Designing an antibody against a plant leucine-rich repeat protein

A leucine lies at the heart of this site, on a greasy patch bordered by polar and charged side chains. The target is a leucine-rich repeat-containing N-terminal plant-type domain-containing protein from Phaseoleae, and the binder is an antibody Fv. Every structure and outcome here is computed rather than measured, so treat each as a plausible estimate.

Target sequence: MVNRNKLSGKIPPELGNLGNLRSMDLSDNQLEGNIPVSFGNLKSLKFLWLQNNKLTGSIPKEVIDLHLPVFNVSGNHIHGADGNIPMKF

Starting design: VH: EVQLVESGAEVKKPGSSVKVSCKASGYTKTIYTMHWVRQAPGQGLEWMGGIFTLLGATYYAQKFQGRVTITADESTSTAYMELSSLRSEDTAVYYCARVTYGPDEVREVWGQGTTVTVSS VL: QSALTQPASVSGSLGQSVTISCTGTSSDVGEFIVISWYQQHPGKAPNLMIYEDKRPSGVSNRFSGSKSGNTASLTISGLQAEDEADYYCSSFDSFPPAVFGGGTKLTVL

Predicted complex (target, then binder):
């Protein structure tokens, strides 16, 4: 993985329209705000890397319900999630 | 239907840079990724990098990190790939490819390829 | 970096079935890793034939993809002359780099 971005601002909810997306790596940026509820629409998603950003709030129930095999939110300010969180599969 | 048209063939000297453009025509309102893949004569396909246009997020193959820059201009529906410090082994056809991940299917569209020849 | 291994060539007779393999490690061809298959005719851009086990619109149902352990397979049934091409597998894992196999030349006998 070769992410070389310094993305800032909020995660666009429009990313939830990528219904066949299997992987999303937004790690190691300066993203802020909450994980969008619309990510619950990513029914094909298996990998979600959000670590090392400035994200806040809680993980939306709709995202928890995806049961992502790989889900990392460490290094943010998300309530109840301080590390790499294995979701039930 | 989206079509991708790449810029014309280039002949370059070692040590110089090349910038290939990839312009989308047709309907382009979907969120997509744009990728650059090259193929040296008689060789296989090699992924160079890509851009997630909504975010402006770029990703590069480790082999090309530091030599390749990928950008996009959404106002002109054009993506660009610039490869610097060219050498003879960079002689190849350079393809752009557009990928959408809609709810019904994954769709890919490829450009026609741009031949870049690097010679003394 | 990881590599995907394909046979350099395969052949099959008209009307028969042929299978092209793509082998890697569990990080290249794992339970959750998508493997895509591309067809390339001489002088043309590659064309996506299979995304894991799904066919894009317009791709013949003679093409199917499967995966078992660290090996993905492309099967072409009812082999036709126009199937003669190079075939590439790719480990598709958005936002890590895509890796292509070395390619397999299919000859139709």
């Amino acid at each position: 993985m070769v992410n070389r971005n310094k993305l800032s601002g909020k995660i666009p909810p429009e990313l939830g329209n990528l219904g066949n997306l299997r992987s999303m790596d937004l790690s190691d940026n300066q993203l802020e705000g909450n994980i969008p509820v619309s990510f619950g629409n990513l029914k094909s998603l298996k990998f979600l890397w959000l670590q090392n950003n400035k994200l806040t709030g809680s993980i939306p129930k709709e995202v928890i319900d995806l049961h992502l095999p790989v889900f990392n939110v460490s290094g943010n300010h998300i309530h109840g999630a301080d590390g790499n969180i294995p979701m039930k599969f | 239907e989206v079509q991708l048209v790449e810029s014309g063939a280039e002949v370059k000297k070692p040590g110089s840079s090349v910038k290939v453009s990839c312009k989308a025509s047709g309907y382009t309102k979907t969120i997509y990724t744009m990728h650059w893949v090259r193929q040296a004569p008689g060789q296989g396909l090699e992924w160079m990098g890509g851009i997630f246009t909504l975010l402006g997020a770029t990703y590069y193959a480790q082999k090309f990190q530091g030599r390749v820059t990928i950008t996009a201009d959404e106002s002109t529906s054009t993506a660009y790939m610039e490869l610097s410090s060219l050498r003879s082994e960079d002689t190849a056809v350079y393809y752009c490819a557009r990928v959408t991940y809609g709810p019904d299917e994954v769709r890919e569209v490829w450009g026609q390829g741009t031949t870049v020849t690097v010679s003394s | 970096q990881s590599a995907l291994t394909q046979p350099a060539s395969v052949s099959g007779s008209l009307g028969q079935s042929v299978t092209i393999s793509c082998t890697g490690t569990s990080s290249d061809v794992g339970e959750f890793i998508v493997i895509s298959w591309y067809q390339q005719h001489p002088g043309k851009a590659p064309n996506l034939m299979i995304y894991e086990d799904k066919r894009p619109s317009g791709v013949s149902n003679r093409f199917s993809g499967s995966k078992s352990g660290n090996t993905a397979s492309l099967t072409i049934s009812g082999l036709q002359a126009e199937d003669e091409a190079d075939y590439y597998c790719s480990s598709f894992d958005s936002f890590p780099p895509a890796v292509f196999g070395g390619g397999t030349k299919l000859t139709v006998l």

Numbering is sequential along each chain, and the CDRs are the antibody's binding loops. In the starting model, the central target Leu18 meets heavy-chain Ile31, Phe52 and Tyr101, while the light chain covers target Arg22 through Asp25 and reaches target Phe47. This design is the first running best.

Design 1. Following replacements that put proline in place of light-chain Phe32 and alanine in place of light-chain Ile33, the antibody is predicted to bind more weakly. Both original CDR-L1 residues rest against target Phe47, and the phenylalanine also reaches target Lys46 and Pro69. The variant cannot be placed reliably, but smaller side chains probably leave that surface less covered.

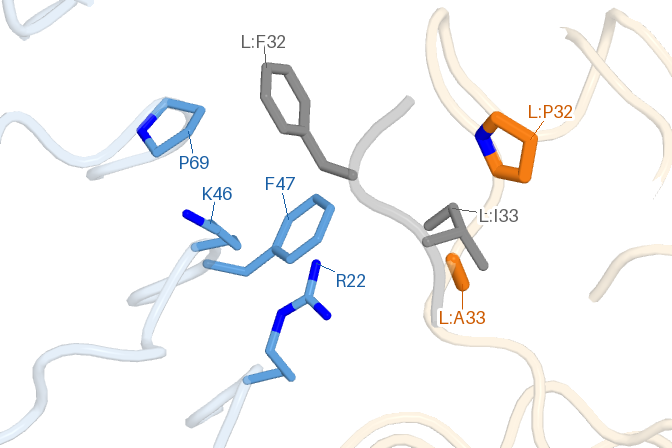
Light-chain Pro32 and Ala33 (orange) replace phenylalanine and isoleucine (gray), overlaid on the earlier pose beside target Arg22, Lys46, Phe47 and Pro69 (blue). Dashes in these pictures mark polar contacts in a single prediction; the text follows the consensus of the predictions, so the two can differ.

Design 2. The variant with leucine in place of heavy-chain Tyr101 and aspartate in place of light-chain Ser94, set against the running best, is a weaker predicted binder. The CDR-H3 tyrosine lies against target Leu18, Asn20 and Leu21, while the CDR-L3 serine grazes target Leu21 and Ser23. With no dependable new pose, either the lost ring or the added charge could be responsible.

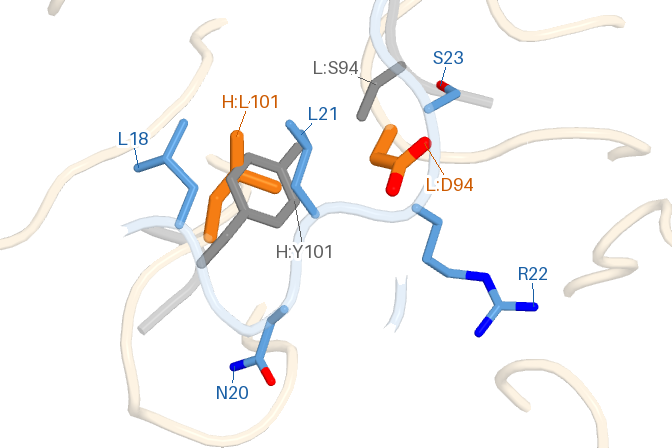
Replacements heavy-chain Leu101 and light-chain Asp94, with target Leu18, Asn20, Leu21, Arg22 and Ser23.

Design 3. With tryptophan in place of heavy-chain Ile31 and tyrosine in place of heavy-chain Gly102, the modelled complex is far less stable. The CDR-H1 isoleucine fits against target Glu14 and Leu18, and the glycine backbone hydrogen-bonds to target Asn20. The large rings may crowd this edge, although their contacts are uncertain.

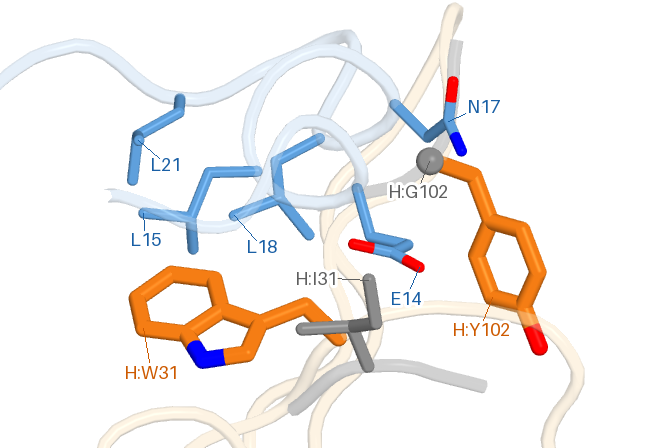
Heavy-chain replacements Trp31 and Tyr102, with target Glu14, Leu15, Asn17, Leu18 and Leu21.

Design 4. With leucine in place of heavy-chain Tyr101 and proline in place of heavy-chain Gly102, the antibody is expected to bind more weakly. The original backbone here hydrogen-bonds to target Gly19 and Asn20. Proline restricts backbone shape and may distort the loop, but no trustworthy pose shows this.

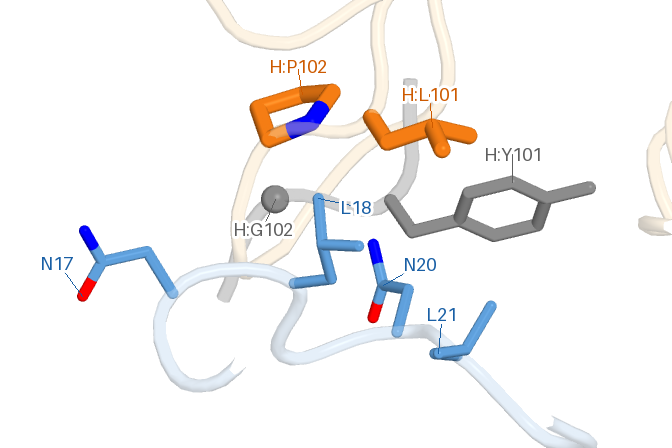
Heavy-chain replacements Leu101 and Pro102, with target Asn17, Leu18, Asn20 and Leu21.

Design 5. The variant with leucine in place of heavy-chain Tyr101 and methionine in place of light-chain Asp93 is a weaker predicted binder than the running best. Methionine is unlikely to keep the aspartate's hydrogen bond to target Ser23, though the pose is unresolved. The leucine has always come with another replacement, so its own effect is unknown.

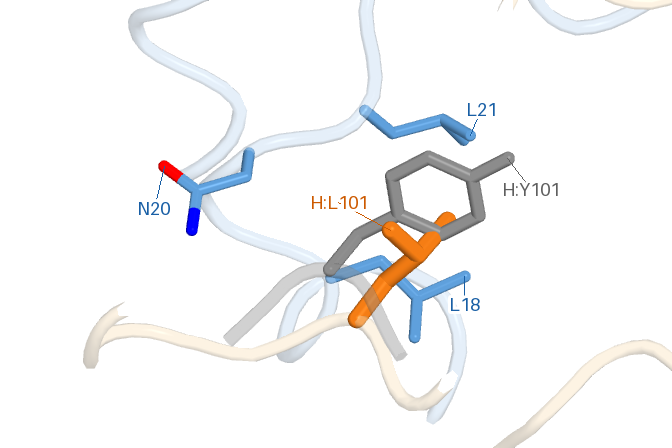
Leucine in place of heavy-chain Tyr101, with target Leu18, Asn20 and Leu21.

Design 6. With phenylalanine in place of heavy-chain Tyr101 and leucine in place of light-chain Phe95, the computed complex is less stable. The first replacement removes only a hydroxyl, whereas the second removes a CDR-L3 ring lying along target Ser23, Met24 and Asp25. That ring seems the likelier loss, but the variant's contacts cannot be established.

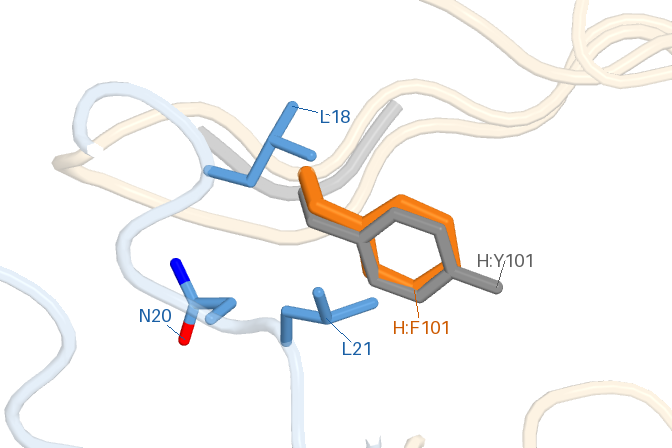
Phenylalanine in place of heavy-chain Tyr101, with target Leu18, Asn20 and Leu21.

Design 7. Following replacements that put phenylalanine in place of heavy-chain Tyr101 and threonine in place of light-chain Pro96, the antibody is predicted to bind more strongly. Phenylalanine keeps the packing with target Leu18 and Leu21 and the backbone hydrogen bonds. Threonine merely brushes target Val2, where proline brushed target Trp49. Nearby, light-chain Ser94 gains a hydrogen bond to the backbone of target Asp25 and light-chain Phe95 reaches target Leu18, although light-chain contacts with target Pro69 and Asn20 are lost. Removing proline may let CDR-L3 settle closer. Both replacements enter the running best.

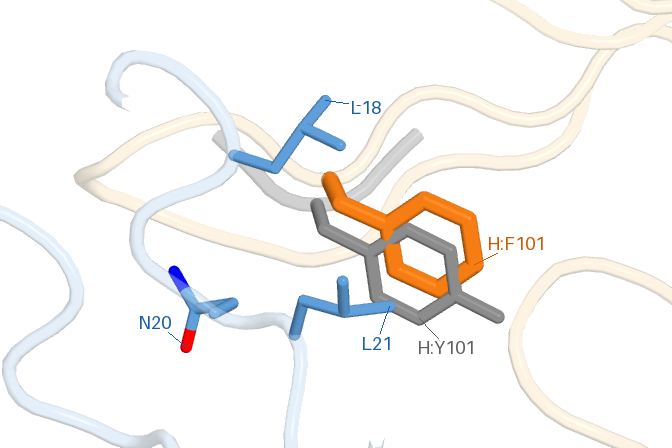
Phenylalanine in place of heavy-chain Tyr101, beside target Leu18, Asn20 and Leu21.

Design 8. The variant with leucine in place of both heavy-chain Phe101 and light-chain Glu31, set against the running best, is a roughly equivalent predicted binder. Heavy-chain Leu101 keeps target Leu18 but loses target Leu21 and the backbone bonds, while light-chain Leu31 gives up a faint touch on target Phe47. New heavy-chain contacts with target Asn3, Arg4 and Asn5 may compensate. A ring at 101 thus appears dispensable here, but neither replacement is kept.

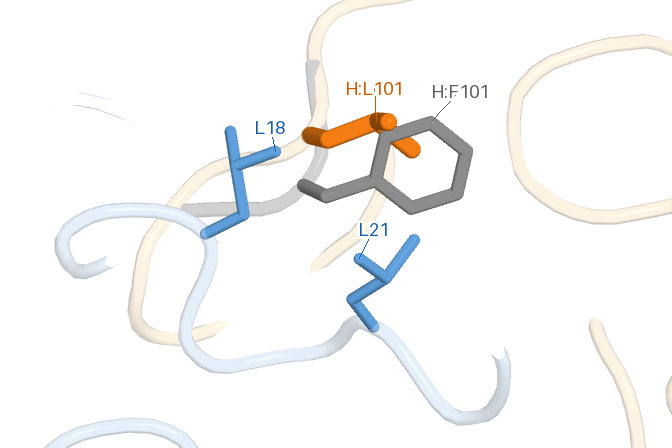
Leucine in place of heavy-chain Phe101, with target Leu18 and Leu21.

Design 9. With histidine in place of heavy-chain Leu55 and asparagine in place of heavy-chain Tyr59, the modelled complex is far less stable. In CDR-H2, the leucine covers target Pro12 and Leu15, and the tyrosine meets target Val2. No reliable pose emerges, but polar side chains presumably suit these nonpolar partners poorly.

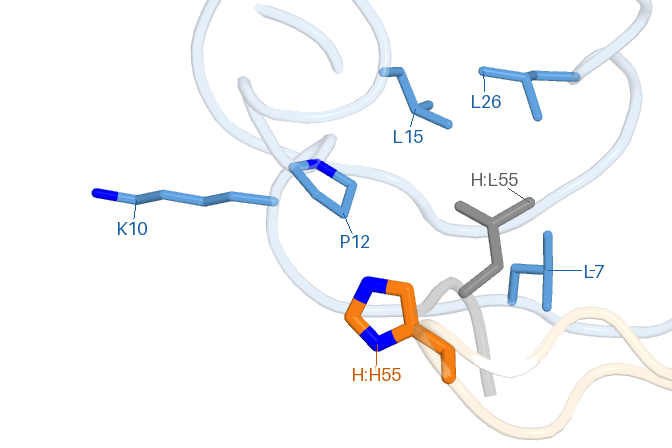
Histidine in place of heavy-chain Leu55, overlaid on the earlier pose near target Leu7, Pro12, Leu15 and Leu26.

Design 10. With valine in place of heavy-chain Thr58 and asparagine in place of heavy-chain Phe101, the antibody is expected to bind far more weakly. The threonine only skims target Asn3, whereas the phenylalanine covers target Leu18 and Leu21. The new arrangement is uncertain, but a small amide facing those leucines is the more plausible cost.

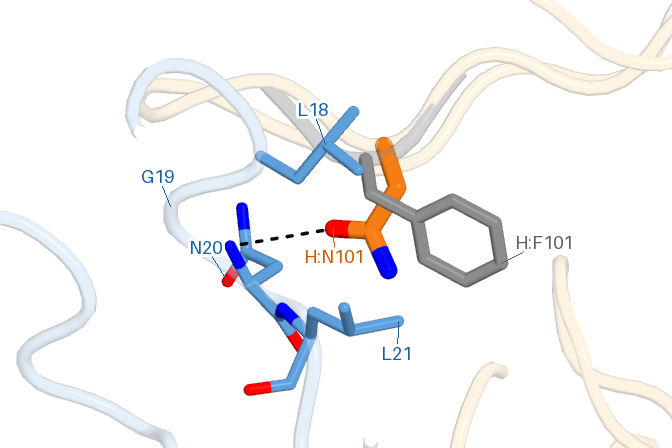
Asparagine in place of heavy-chain Phe101, with target Leu18, Gly19, Asn20 and Leu21.

Design 11. The variant with asparagine in place of heavy-chain Phe101 and aspartate in place of light-chain Thr96 is a far weaker predicted binder than the running best. Again the pose is undetermined, and again the threonine has little contact to lose. The repetition suggests that heavy-chain position 101 needs a hydrophobic side chain, though the added charge may also hurt.

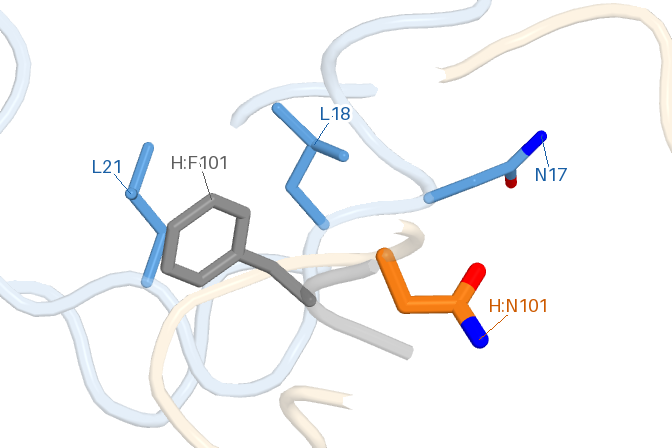
Asparagine in place of heavy-chain Phe101, overlaid on the earlier pose near target Asn17, Leu18 and Leu21.

Design 12. With arginine in place of heavy-chain Leu54 and tryptophan in place of light-chain Ser94, the computed complex is far less stable. The leucine sits against target Pro12, Glu14 and Leu15, and the serine hydrogen-bonds to the backbone of target Ser23 and Asp25. Arginine may spoil the packing and tryptophan may not fit, but there is no firm pose to tell.

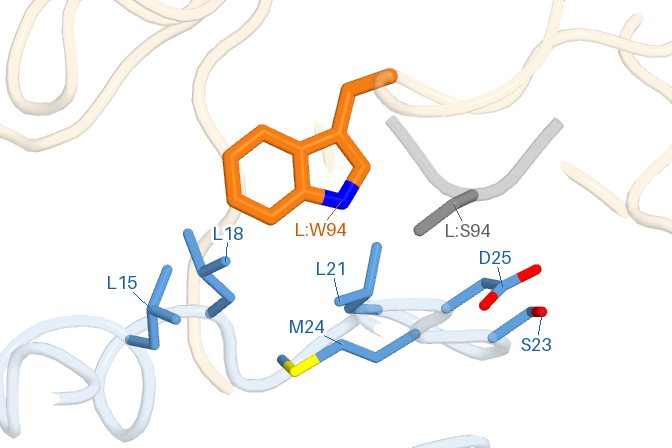
Tryptophan in place of light-chain Ser94, overlaid on the earlier pose near target Leu18, Leu21, Ser23, Met24 and Asp25.

Design 13. Following replacements that put leucine in place of heavy-chain Gly102 and isoleucine in place of light-chain Phe92, the antibody is predicted to bind more strongly. The leucine only grazes target Asn20, and CDR-H3 loses backbone bonds to target Gly19 and Asn20. Light-chain position 92 has no lasting target contact before or after. Meanwhile heavy-chain Gly56, Tyr59 and Tyr60 engage target Asn5, Arg4 and Asn3, respectively. Design 8 gains these same contacts without improving, so they cannot fully explain the result. Both replacements are carried forward.

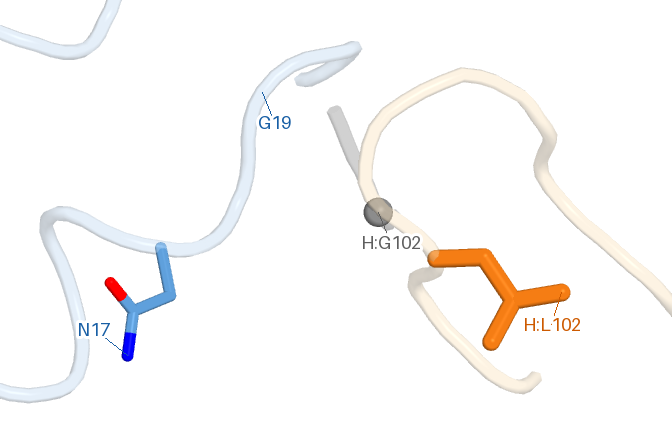
Leucine in place of heavy-chain Gly102, with target Asn17 and Gly19.

Design 14. The variant with proline in place of heavy-chain Thr53 and phenylalanine in place of heavy-chain Val106, set against the running best, is a stronger predicted binder. Position 53 makes no steady contact either way, and phenylalanine touches target Asn20 less than valine does. Light-chain Lys67 also comes near the like-charged target Arg22. These contacts do not explain the gain, though proline might steady CDR-H2. Both replacements join the running best.

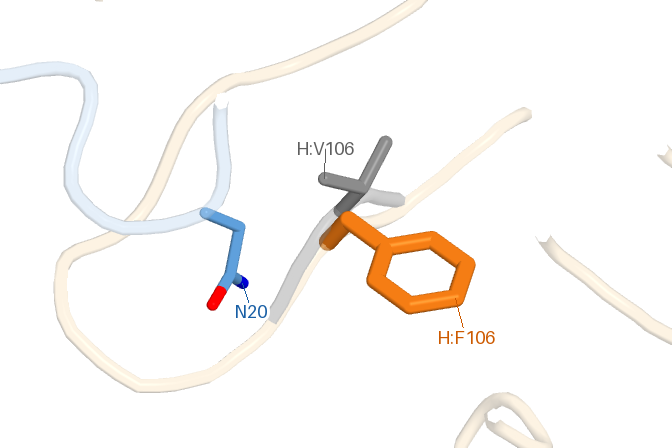
Phenylalanine in place of heavy-chain Val106, with target Asn20.

Design 15. With asparagine in place of heavy-chain Ile31 and serine in place of heavy-chain Gly56, the modelled complex is far less stable. Asparagine probably covers target Glu14 and Leu18 less well, and serine may disturb the backbone that bonds to target Asn5. Without a clear pose, both explanations remain open.

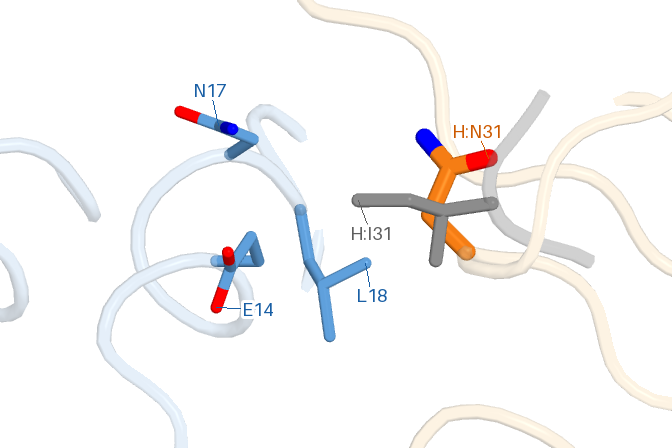
Asparagine in place of heavy-chain Ile31, with target Glu14, Asn17 and Leu18.

Design 16. With glutamate in place of heavy-chain Leu55 and serine in place of heavy-chain Leu102, the antibody is expected to bind far more weakly. The first leucine nestles among target Pro12, Leu15 and Leu26, while the second hardly meets the target. Burying a charge in that greasy cluster is the likely penalty, although the variant's placement is unsure.

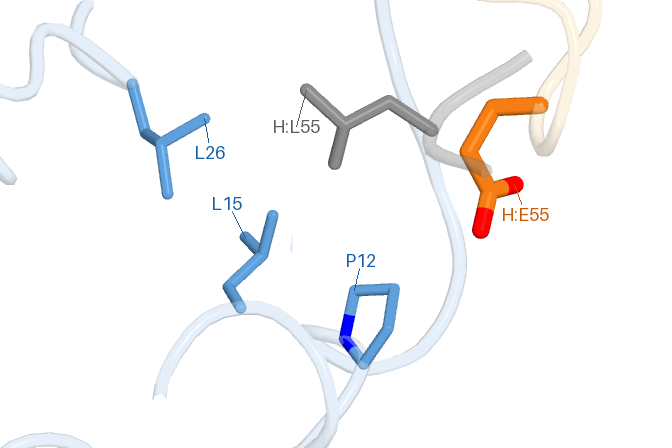
Glutamate in place of heavy-chain Leu55, overlaid on the earlier pose near target Pro12, Leu15 and Leu26.

Design 17. The variant with isoleucine in place of both heavy-chain Leu54 and heavy-chain Phe101 is a far weaker predicted binder than the running best. Heavy-chain Ile54 keeps target Pro12 and Glu14 but loses target Leu15, while heavy-chain Ile101 still meets target Leu18. Light-chain Glu31 loses its bond to target Arg22, and light-chain Ser94 its packing with target Asp25. Isoleucine is hydrophobic but branches nearer the backbone, so shape seems to matter at one or both positions.

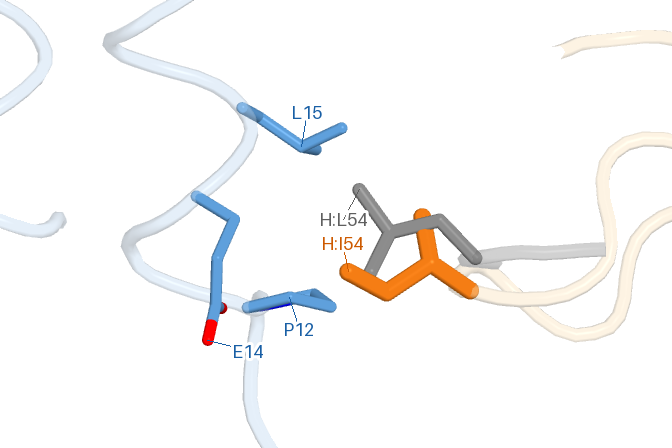
Isoleucine in place of heavy-chain Leu54, with target Pro12, Glu14 and Leu15.

Design 14 is the overall best, with a confidently modelled interface and far better predicted binding than the start. It carries heavy-chain Pro53, Phe101, Leu102 and Phe106, with light-chain Ile92 and Thr96.

Final design: VH: EVQLVESGAEVKKPGSSVKVSCKASGYTKTIYTMHWVRQAPGQGLEWMGGIFPLLGATYYAQKFQGRVTITADESTSTAYMELSSLRSEDTAVYYCARVTFLPDEFREVWGQGTTVTVSS VL: QSALTQPASVSGSLGQSVTISCTGTSSDVGEFIVISWYQQHPGKAPNLMIYEDKRPSGVSNRFSGSKSGNTASLTISGLQAEDEADYYCSSIDSFTPAVFGGGTKLTVL

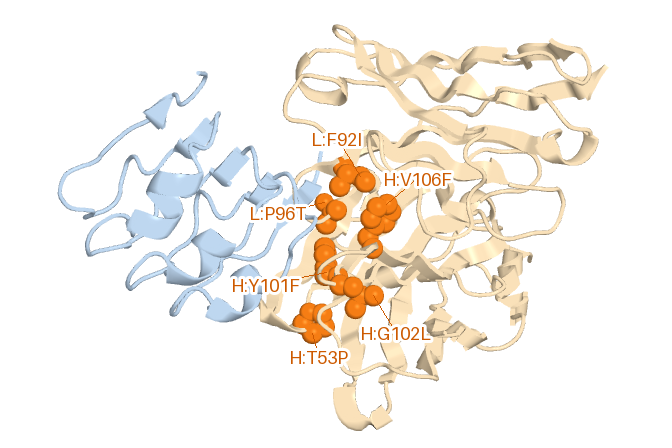
The final complex, with the target pale blue, the antibody pale orange and the changed side chains as orange spheres.

The predictions favor well-fitted hydrophobic cover over target Pro12, Leu15, Leu18 and Leu21. Heavy-chain Ile31, Phe52, Leu54, Leu55 and Phe101 supply it, together with light-chain Phe95, and leucine can serve at heavy-chain 101 in some settings. Around this core, the favored design keeps light-chain Phe32 against target Phe47 and Trp49, a salt bridge from light-chain Glu52 to target Arg22, and the small, polar light-chain Ser94 beside target Asp25. The heavy-chain backbone in and after CDR-H2 hydrogen-bonds to target Met1, Asn3 and Asn5.

The predictions disfavor designs with polar or charged residues at heavy-chain 31, 54 or 55, asparagine at heavy-chain 101, isoleucine at both 54 and 101, or smaller side chains at light-chain 32 or 95. The predicted gains preserve the hydrophobic core while changing loop residues at its margins. Because every replacement is tested with a partner, these preferences remain inferences about individual positions.